# Tuning a minibinder against a rhodanese-related sulfurtransferase

The target is a rhodanese-related sulfurtransferase from Actinomycetes, possibly a single domain of it.

Target sequence: MSSNEASLISPAQAAEAQATLIDVRSEKSRIEFGTIAAAIVVDKSDVQTEFGAQNRDRSEPIVVFCGSVKGSGPVVDELKELGYTNVSHIDGGYPAWKEQGLPTVS

Starting binder: QRLAGLTEEQRQEFMRRHRDIFEEFGRNEGLRRYDERMERIIRRFLELFKEFMRENGIEFNEKDYSSDEIFEIMANLFIEFRRQQ

Modelled complex:
């Protein structure tokens, strides 16, 4: 079992984190269910390209979300392997964020 | 109010009929963890979901959805299910 359970934060914690929020879901998911208002989109296949640059600050706080931890867990692991020291993902994923009435856009 | 083409009433019937799989998803912490057991749970969900869609005359082609998208459908239904418990 991966250790990314220790990297879970609640939707409320994610909303307060002042972190880079990255949506790693497909476009279909964003069209169907919306996304977090402040999030940027990063395709899962682009994580190395977007975050692997030598001059990118590895202390940058990053919060990943997907439609569930199934999708976000591997991205958290990949970012940690790239040297990021402050990586979390949302407990319950985007569905939990939306259910709690936190800000979304469609 | 639709999700994957299902009305609220259809979602409630699906949840009532298949309460056990949502309870199993919850017992295995499906919103927080993914392992081989959860993979089996999601495969079973997909088969039940496909049959339910067919019974209700709703076109659903699983090839149009990634595994992450299928998980997101179940996660949304589970959260609705949990809210009602």
């Amino acid at each position: 079992m991966s250790s990314n359970e220790a990297s879970l934060i609640s939707p409320a914690q994610a909303a307060e984190a002042q972190a880079t929020l990255i949506d790693v879901r497909s476009e279909k998911s964003r069209i169907e269910f919306g996304t977090i208002a402040a999030a940027i989109v990063v395709d899962k296949s682009d994580v190395q390209t977007e975050f692997g640059a030598q001059n990118r600050d590895r202390s940058e706080p990053i919060v990943v979300f997907c439609g569930s931890v199934k999708g976000s867990g591997p991205v958290v692991d990949e970012l940690k392997e790239l040297g990021y020291t402050n990586v979390s993902h949302i407990d319950g994923g985007y569905p939990a964020w939306k259910e709690q009435g936190l800000p979304t856009v469609s | 109010q639709r999700l994957a083409g299902l009305t609220e009433e259809q979602r409630q019937e699906f949840m009532r009929r298949h309460r056990d799989i949502f309870e199993e998803f919850g017992r295995n912490e499906g919103l927080r963890r993914y392992d081989e057991r959860m993979e089996r749970i999601i495969r079973r969900f997909l088969e039940l979901f496909k049959e339910f869609m067919r019974e209700n005359g709703i076109e659903f082609n699983e090839k149009d959805y990634s595994s992450d998208e299928i998980f997101e459908i179940m996660a949304n239904l589970f959260i609705e299910f949990r809210r009602q418990q």

Every structure here is predicted, and every verdict on binding is computed from those structures rather than measured.

## Round 1: R33E and E72M

The starting binder is our first incumbent, the design to beat. Its loop residue R33 forms a salt bridge with target E5. E72, on helix 3, pairs with target R25, hydrogen-bonds to S29 and rests against F33 and G67.

When introduced together, R33E and E72M are predicted to impair binding severely. No reliable bound arrangement emerges. Reversing a charge or burying polar partners against methionine could each be costly, and this round cannot separate them.

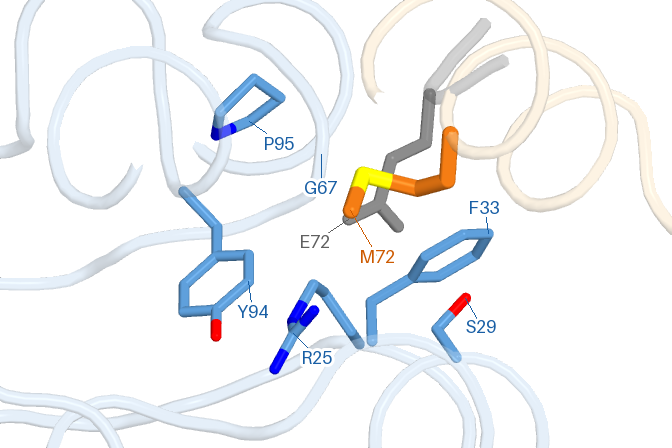
E72M near target R25, S29, F33 and G67, with the old side chain gray, the new one orange and target residues blue. Here and below, any dashes link polar atoms that lie close in one sampled model; the discussion ignores those that don't recur across predictions.

## Round 2: N76Q

N76, on helix 3, lies against target F33 and P95. When N76Q is applied, modelled binding stays about the same. The longer amide keeps F33 but leaves P95, apparently offering this greasy patch nothing extra.

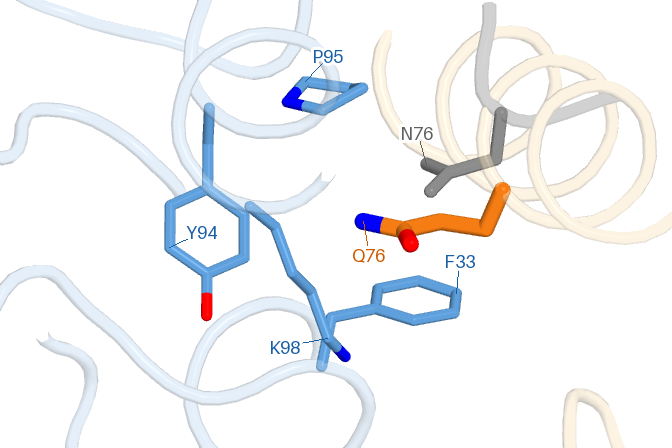
N76Q with target F33, Y94, P95 and K98.

## Round 3: R33H

This mutation replaces the arginine paired with target E5. For R33H, predicted affinity comes out flat. Histidine finds no lasting partner, while binder E39 and R82 gain salt bridges to target K70 and E99. The E5 bridge looks dispensable.

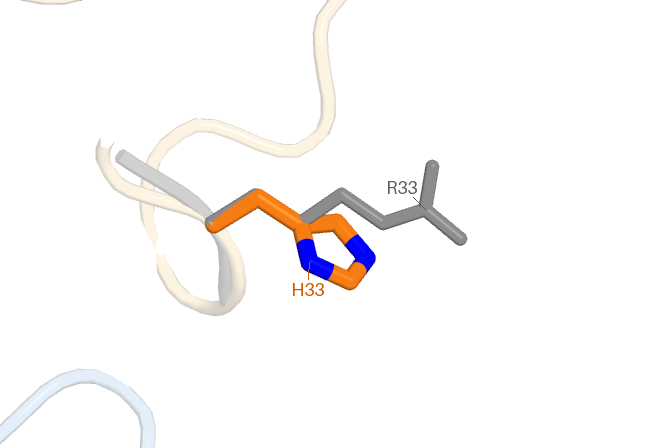
R33H, with the old binder overlaid on the new pose and no target residue near enough to draw.

## Round 4: N76I

We return to the asparagine beside target F33 and P95. In this binder, N76I is predicted to improve binding, and it becomes the incumbent.

Isoleucine keeps both neighbors and adds target K98, probably because a hydrocarbon suits two nonpolar rings and a lysine stem better than an amide does. Elsewhere, binder E39 pairs with target K70, and binder L31 reaches target E99.

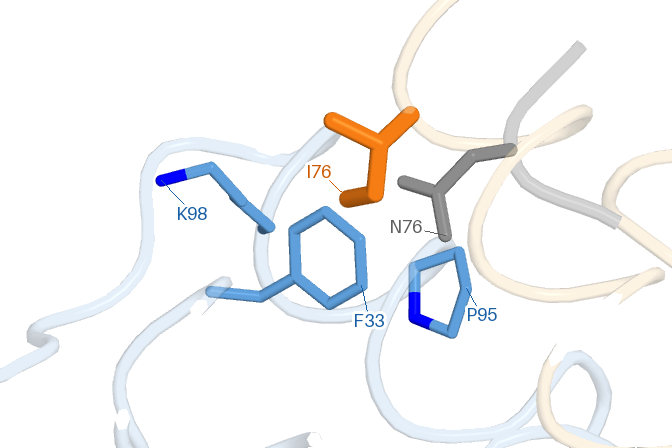
N76I with target F33, P95 and K98.

## Round 5: L31F

Loop residue L31 now leans on target E99. With L31F applied, the modelled grip strengthens, so the mutation carries forward. Phenylalanine spreads across target G92, P95, A96 and E99. Small residues leave this surface open, and a broad ring plausibly covers it well.

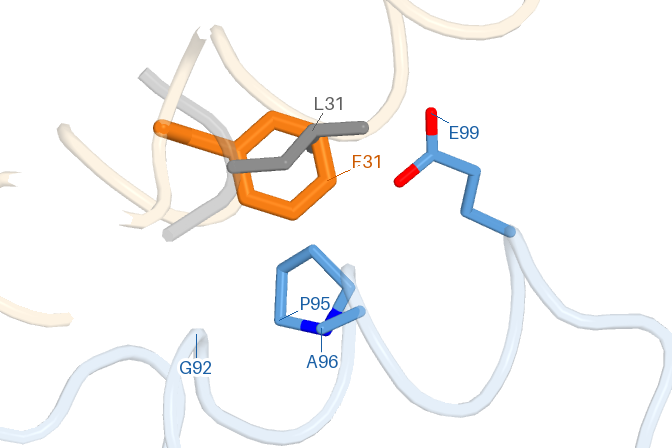
L31F with target G92, P95, A96 and E99.

## Round 6: F31Y

F31Y adds a hydroxyl to the ring covering target G92, P95, A96 and E99. The affinity prediction is level, and the incumbent stays. Tyrosine retains the nonpolar contacts and hydrogen-bonds to E99, but an exposed bond may gain little over bonding to water.

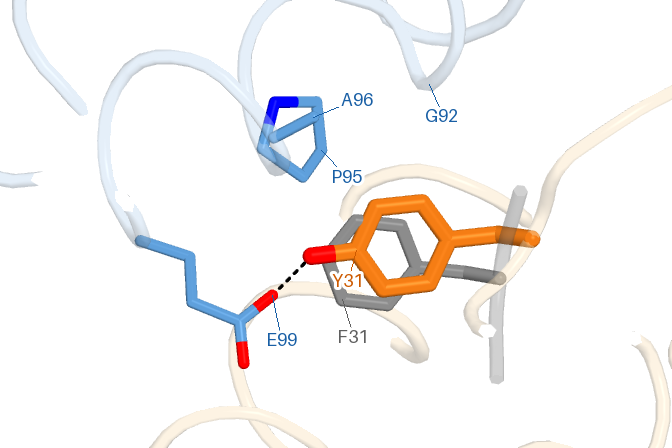
F31Y with target G92, P95, A96 and E99.

## Round 7: E72Y

Binder E72 sits among target R25, S29, F33, G67 and P95. Introducing E72Y sharply impairs predicted binding. The model cannot settle on a complex, so there are no contacts to inspect. A rigid ring may be too large for this partly polar site.

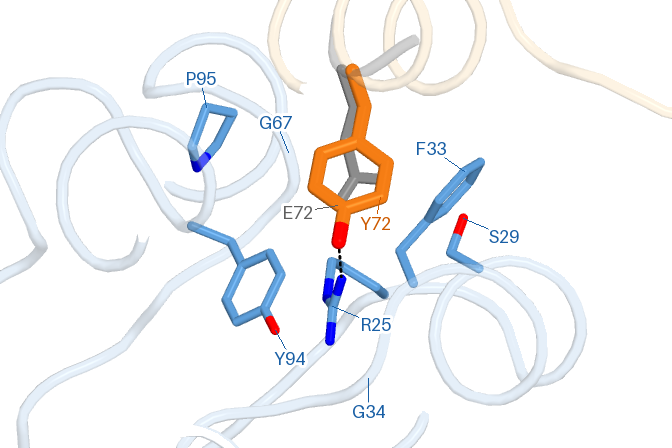
E72Y with target R25, S29, F33, G67, Y94 and P95.

## Round 8: E29G and R32N

In the binder's loop, E29 has no regular target partner, while R32 forms a salt bridge with target D91. With E29G and R32N applied, binding should strengthen in the model, and both join the incumbent.

N32 hydrogen-bonds to D91, G29 stays clear of the target, and binder I79 regains target P95. Extra flexibility and a shorter side chain might let the loop settle, but neither mutation can take the credit alone.

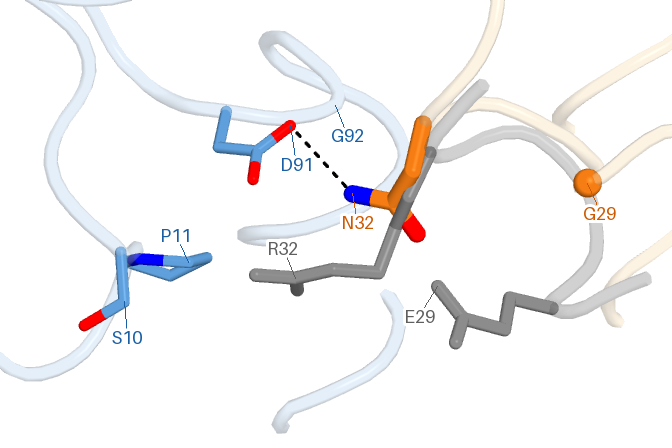
R32N and E29G with target S10, P11, D91 and G92.

## Round 9: I79L

I79, on helix 3, nestles against target P95 and E99. For I79L, predicted affinity is far down. Leucine keeps E99 but trades P95 for K98. The two side chains are isomers, which suggests that shape matters here beyond greasiness.

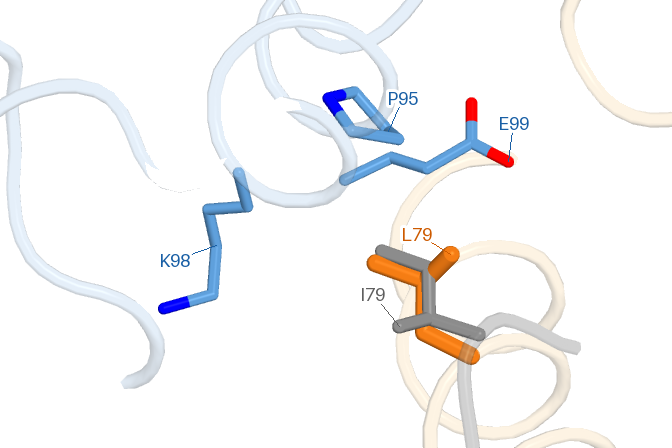
I79L with target P95, K98 and E99.

## Round 10: I79F

Next, a ring replaces the isoleucine touching target P95 and E99. I79F is predicted to impair binding greatly. F79 keeps both and adds A96, but binder F31 loses its hold on that same trio. The two rings seem to compete for one surface.

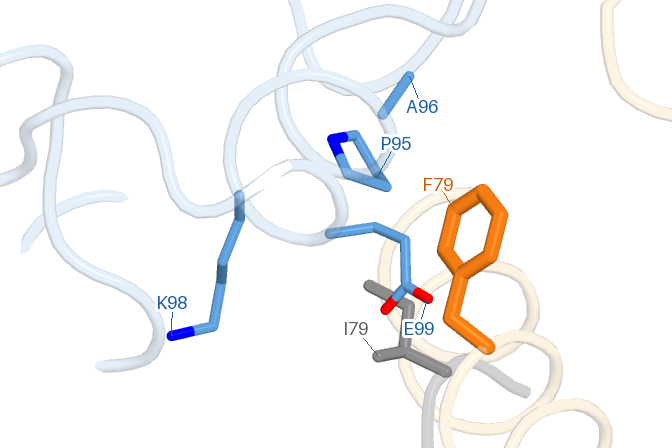
I79F with target P95, A96, K98 and E99.

## Round 11: F31V and E39Q

F31 covers target G92, P95, A96 and E99, while E39, on helix 2, pairs with target K70. When F31V and E39Q are applied, computed binding weakens drastically.

Valine reaches only P95 and A96, glutamine lets go of the target, and binder Y34 slips off target S68. Lost coverage, lost charge or both could be responsible.

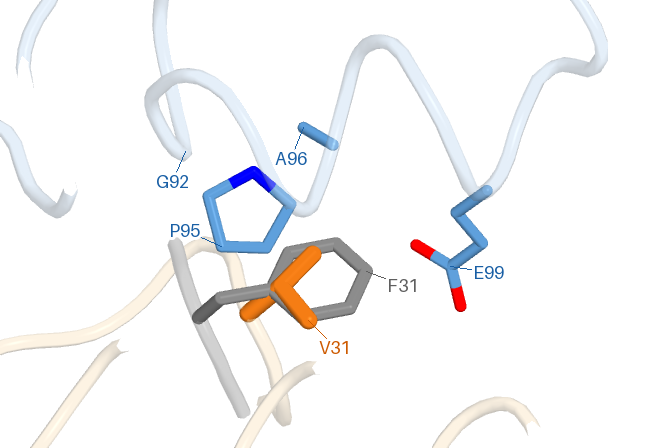
F31V with target G92, P95, A96 and E99.

## Round 12: I79M

I79M puts a flexible chain where isoleucine meets target P95 and E99. Predicted affinity drops steeply. Like leucine, methionine touches K98 and E99 but misses P95. Isoleucine's branch near the backbone may be what reaches the proline without crowding binder F31.

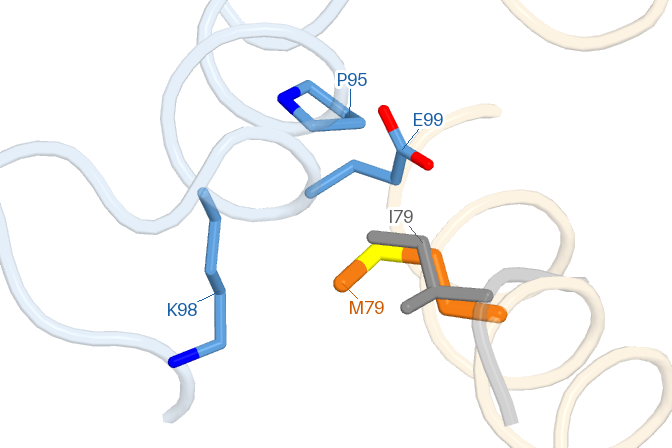
I79M with target P95, K98 and E99.

## Round 13: F71E

F71, on helix 3, rests on target S68. In this binder, F71E is expected to impair binding badly.

Glutamate hydrogen-bonds to S68 and pairs with target K70, but binder E39 loses its own K70 bridge and binder Y34 leaves S68. The new charge probably just displaces an existing partner while sacrificing the ring's packing.

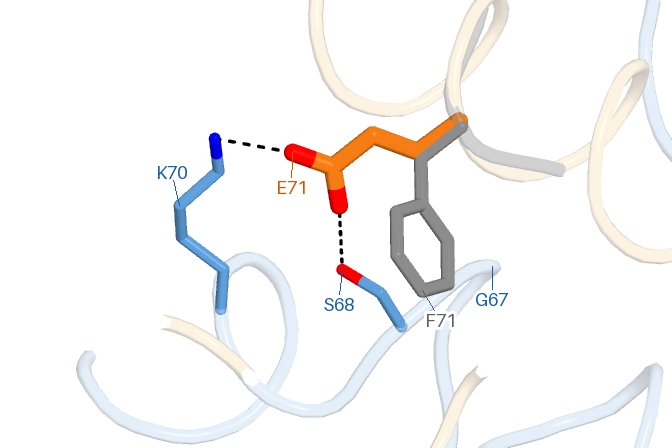
F71E with target G67, S68 and K70.

## Round 14: F31N

F31N swaps the ring over target G92, P95, A96 and E99 for a small amide. Once it is applied, modelled binding weakens greatly. Only a hydrogen bond to E99 remains at this position, and binder N32 loses target D91. Tyrosine also bonded to E99 and was tolerated, so the missing nonpolar coverage is the likely problem.

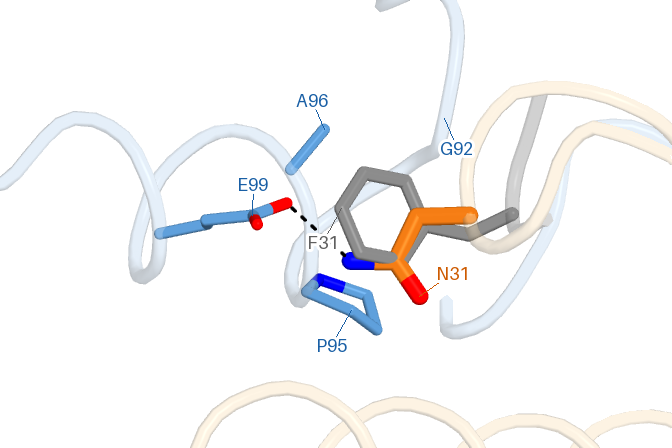
F31N with target G92, P95, A96 and E99.

## Round 15: E72Y

E72Y returns on the updated incumbent, where the glutamate contacts target R25, S29, F33 and G67. Predicted affinity is far down. Again no dependable complex forms, suggesting that the altered loop does nothing to accommodate a ring here.

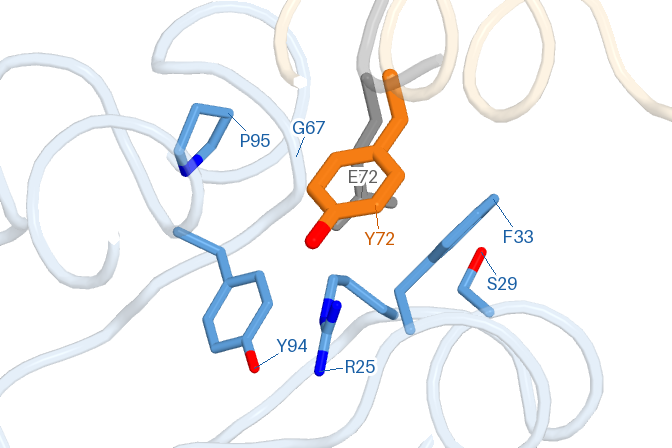
E72Y with target R25, S29, F33, G67, Y94 and P95.

## Round 16: F31L

F31L restores the original residue in place of the ring on target G92, P95, A96 and E99. It has essentially no effect on predicted binding, and the incumbent keeps F31.

Leucine touches only P95 and A96, yet that suffices. Phenylalanine's earlier edge may have depended on the loop before round 8, though the contacts do not explain the difference.

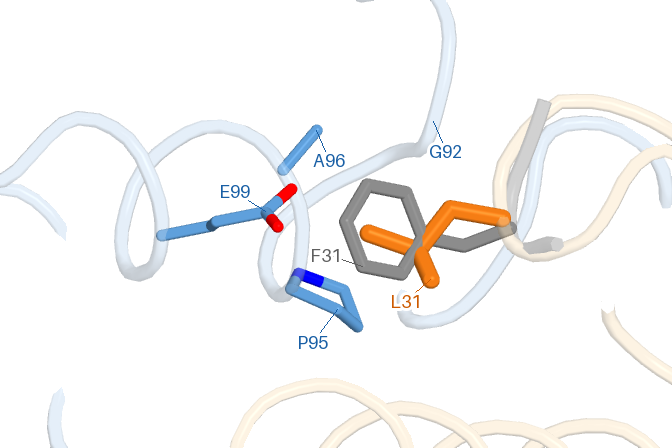
F31L with target G92, P95, A96 and E99.

## Round 17: E72Q

E72Q removes the charge from the residue that pairs with target R25, bonds to S29 and touches F33 and G67. With it applied, predicted binding strengthens, giving a new incumbent.

Glutamine hydrogen-bonds to R25 and S29 and keeps F33 and G67. Binder E69 regains target K28, although binder I76 leaves target P95 and binder D68 loses some hydrogen bonds. A neutral amide may be cheaper to bury while offering similar shape and polarity.

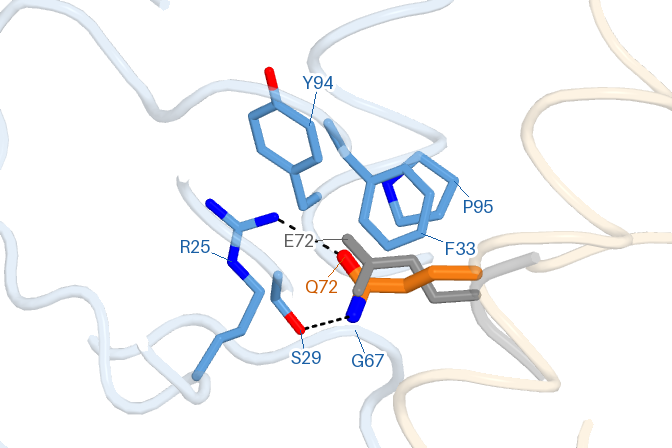
E72Q with target R25, S29, F33, G67, Y94 and P95.

## What this target wants

The round 17 design is the best overall. It carries E29G, L31F, R32N, E72Q and N76I, has a confidently modelled interface, and is predicted to bind far better than the start.

Final binder: QRLAGLTEEQRQEFMRRHRDIFEEFGRNGGFNRYDERMERIIRRFLELFKEFMRENGIEFNEKDYSSDEIFQIMAILFIEFRRQQ

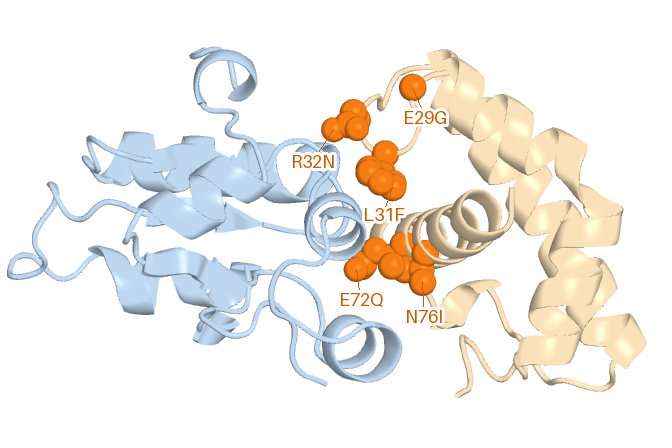
The final complex, with the target pale blue, the binder pale orange and side chains that differ from the start as orange spheres.

The predictions favor a binder whose helix 3 and loop share a largely nonpolar surface around target F33, P95 and A96. Binder position 76 does best with isoleucine, against target F33 and K98. Position 79 wants isoleucine specifically, since leucine, methionine and phenylalanine all fare much worse. Position 31 wants a sizable hydrophobic side chain: phenylalanine, tyrosine or, in the later loop, leucine.

At binder position 72, facing target R25 and S29, the models prefer glutamine, accept glutamate and reject tyrosine. Near target S68 and K70, they favor keeping binder F71, with binder E39 as the lysine's partner. Binder G29 and N32 are supported only as a pair, with N32 bonding to target D91.

The main things to avoid, by these predictions, are bulk that crowds a neighbor and trading away a packed ring for a hydrogen bond or salt bridge.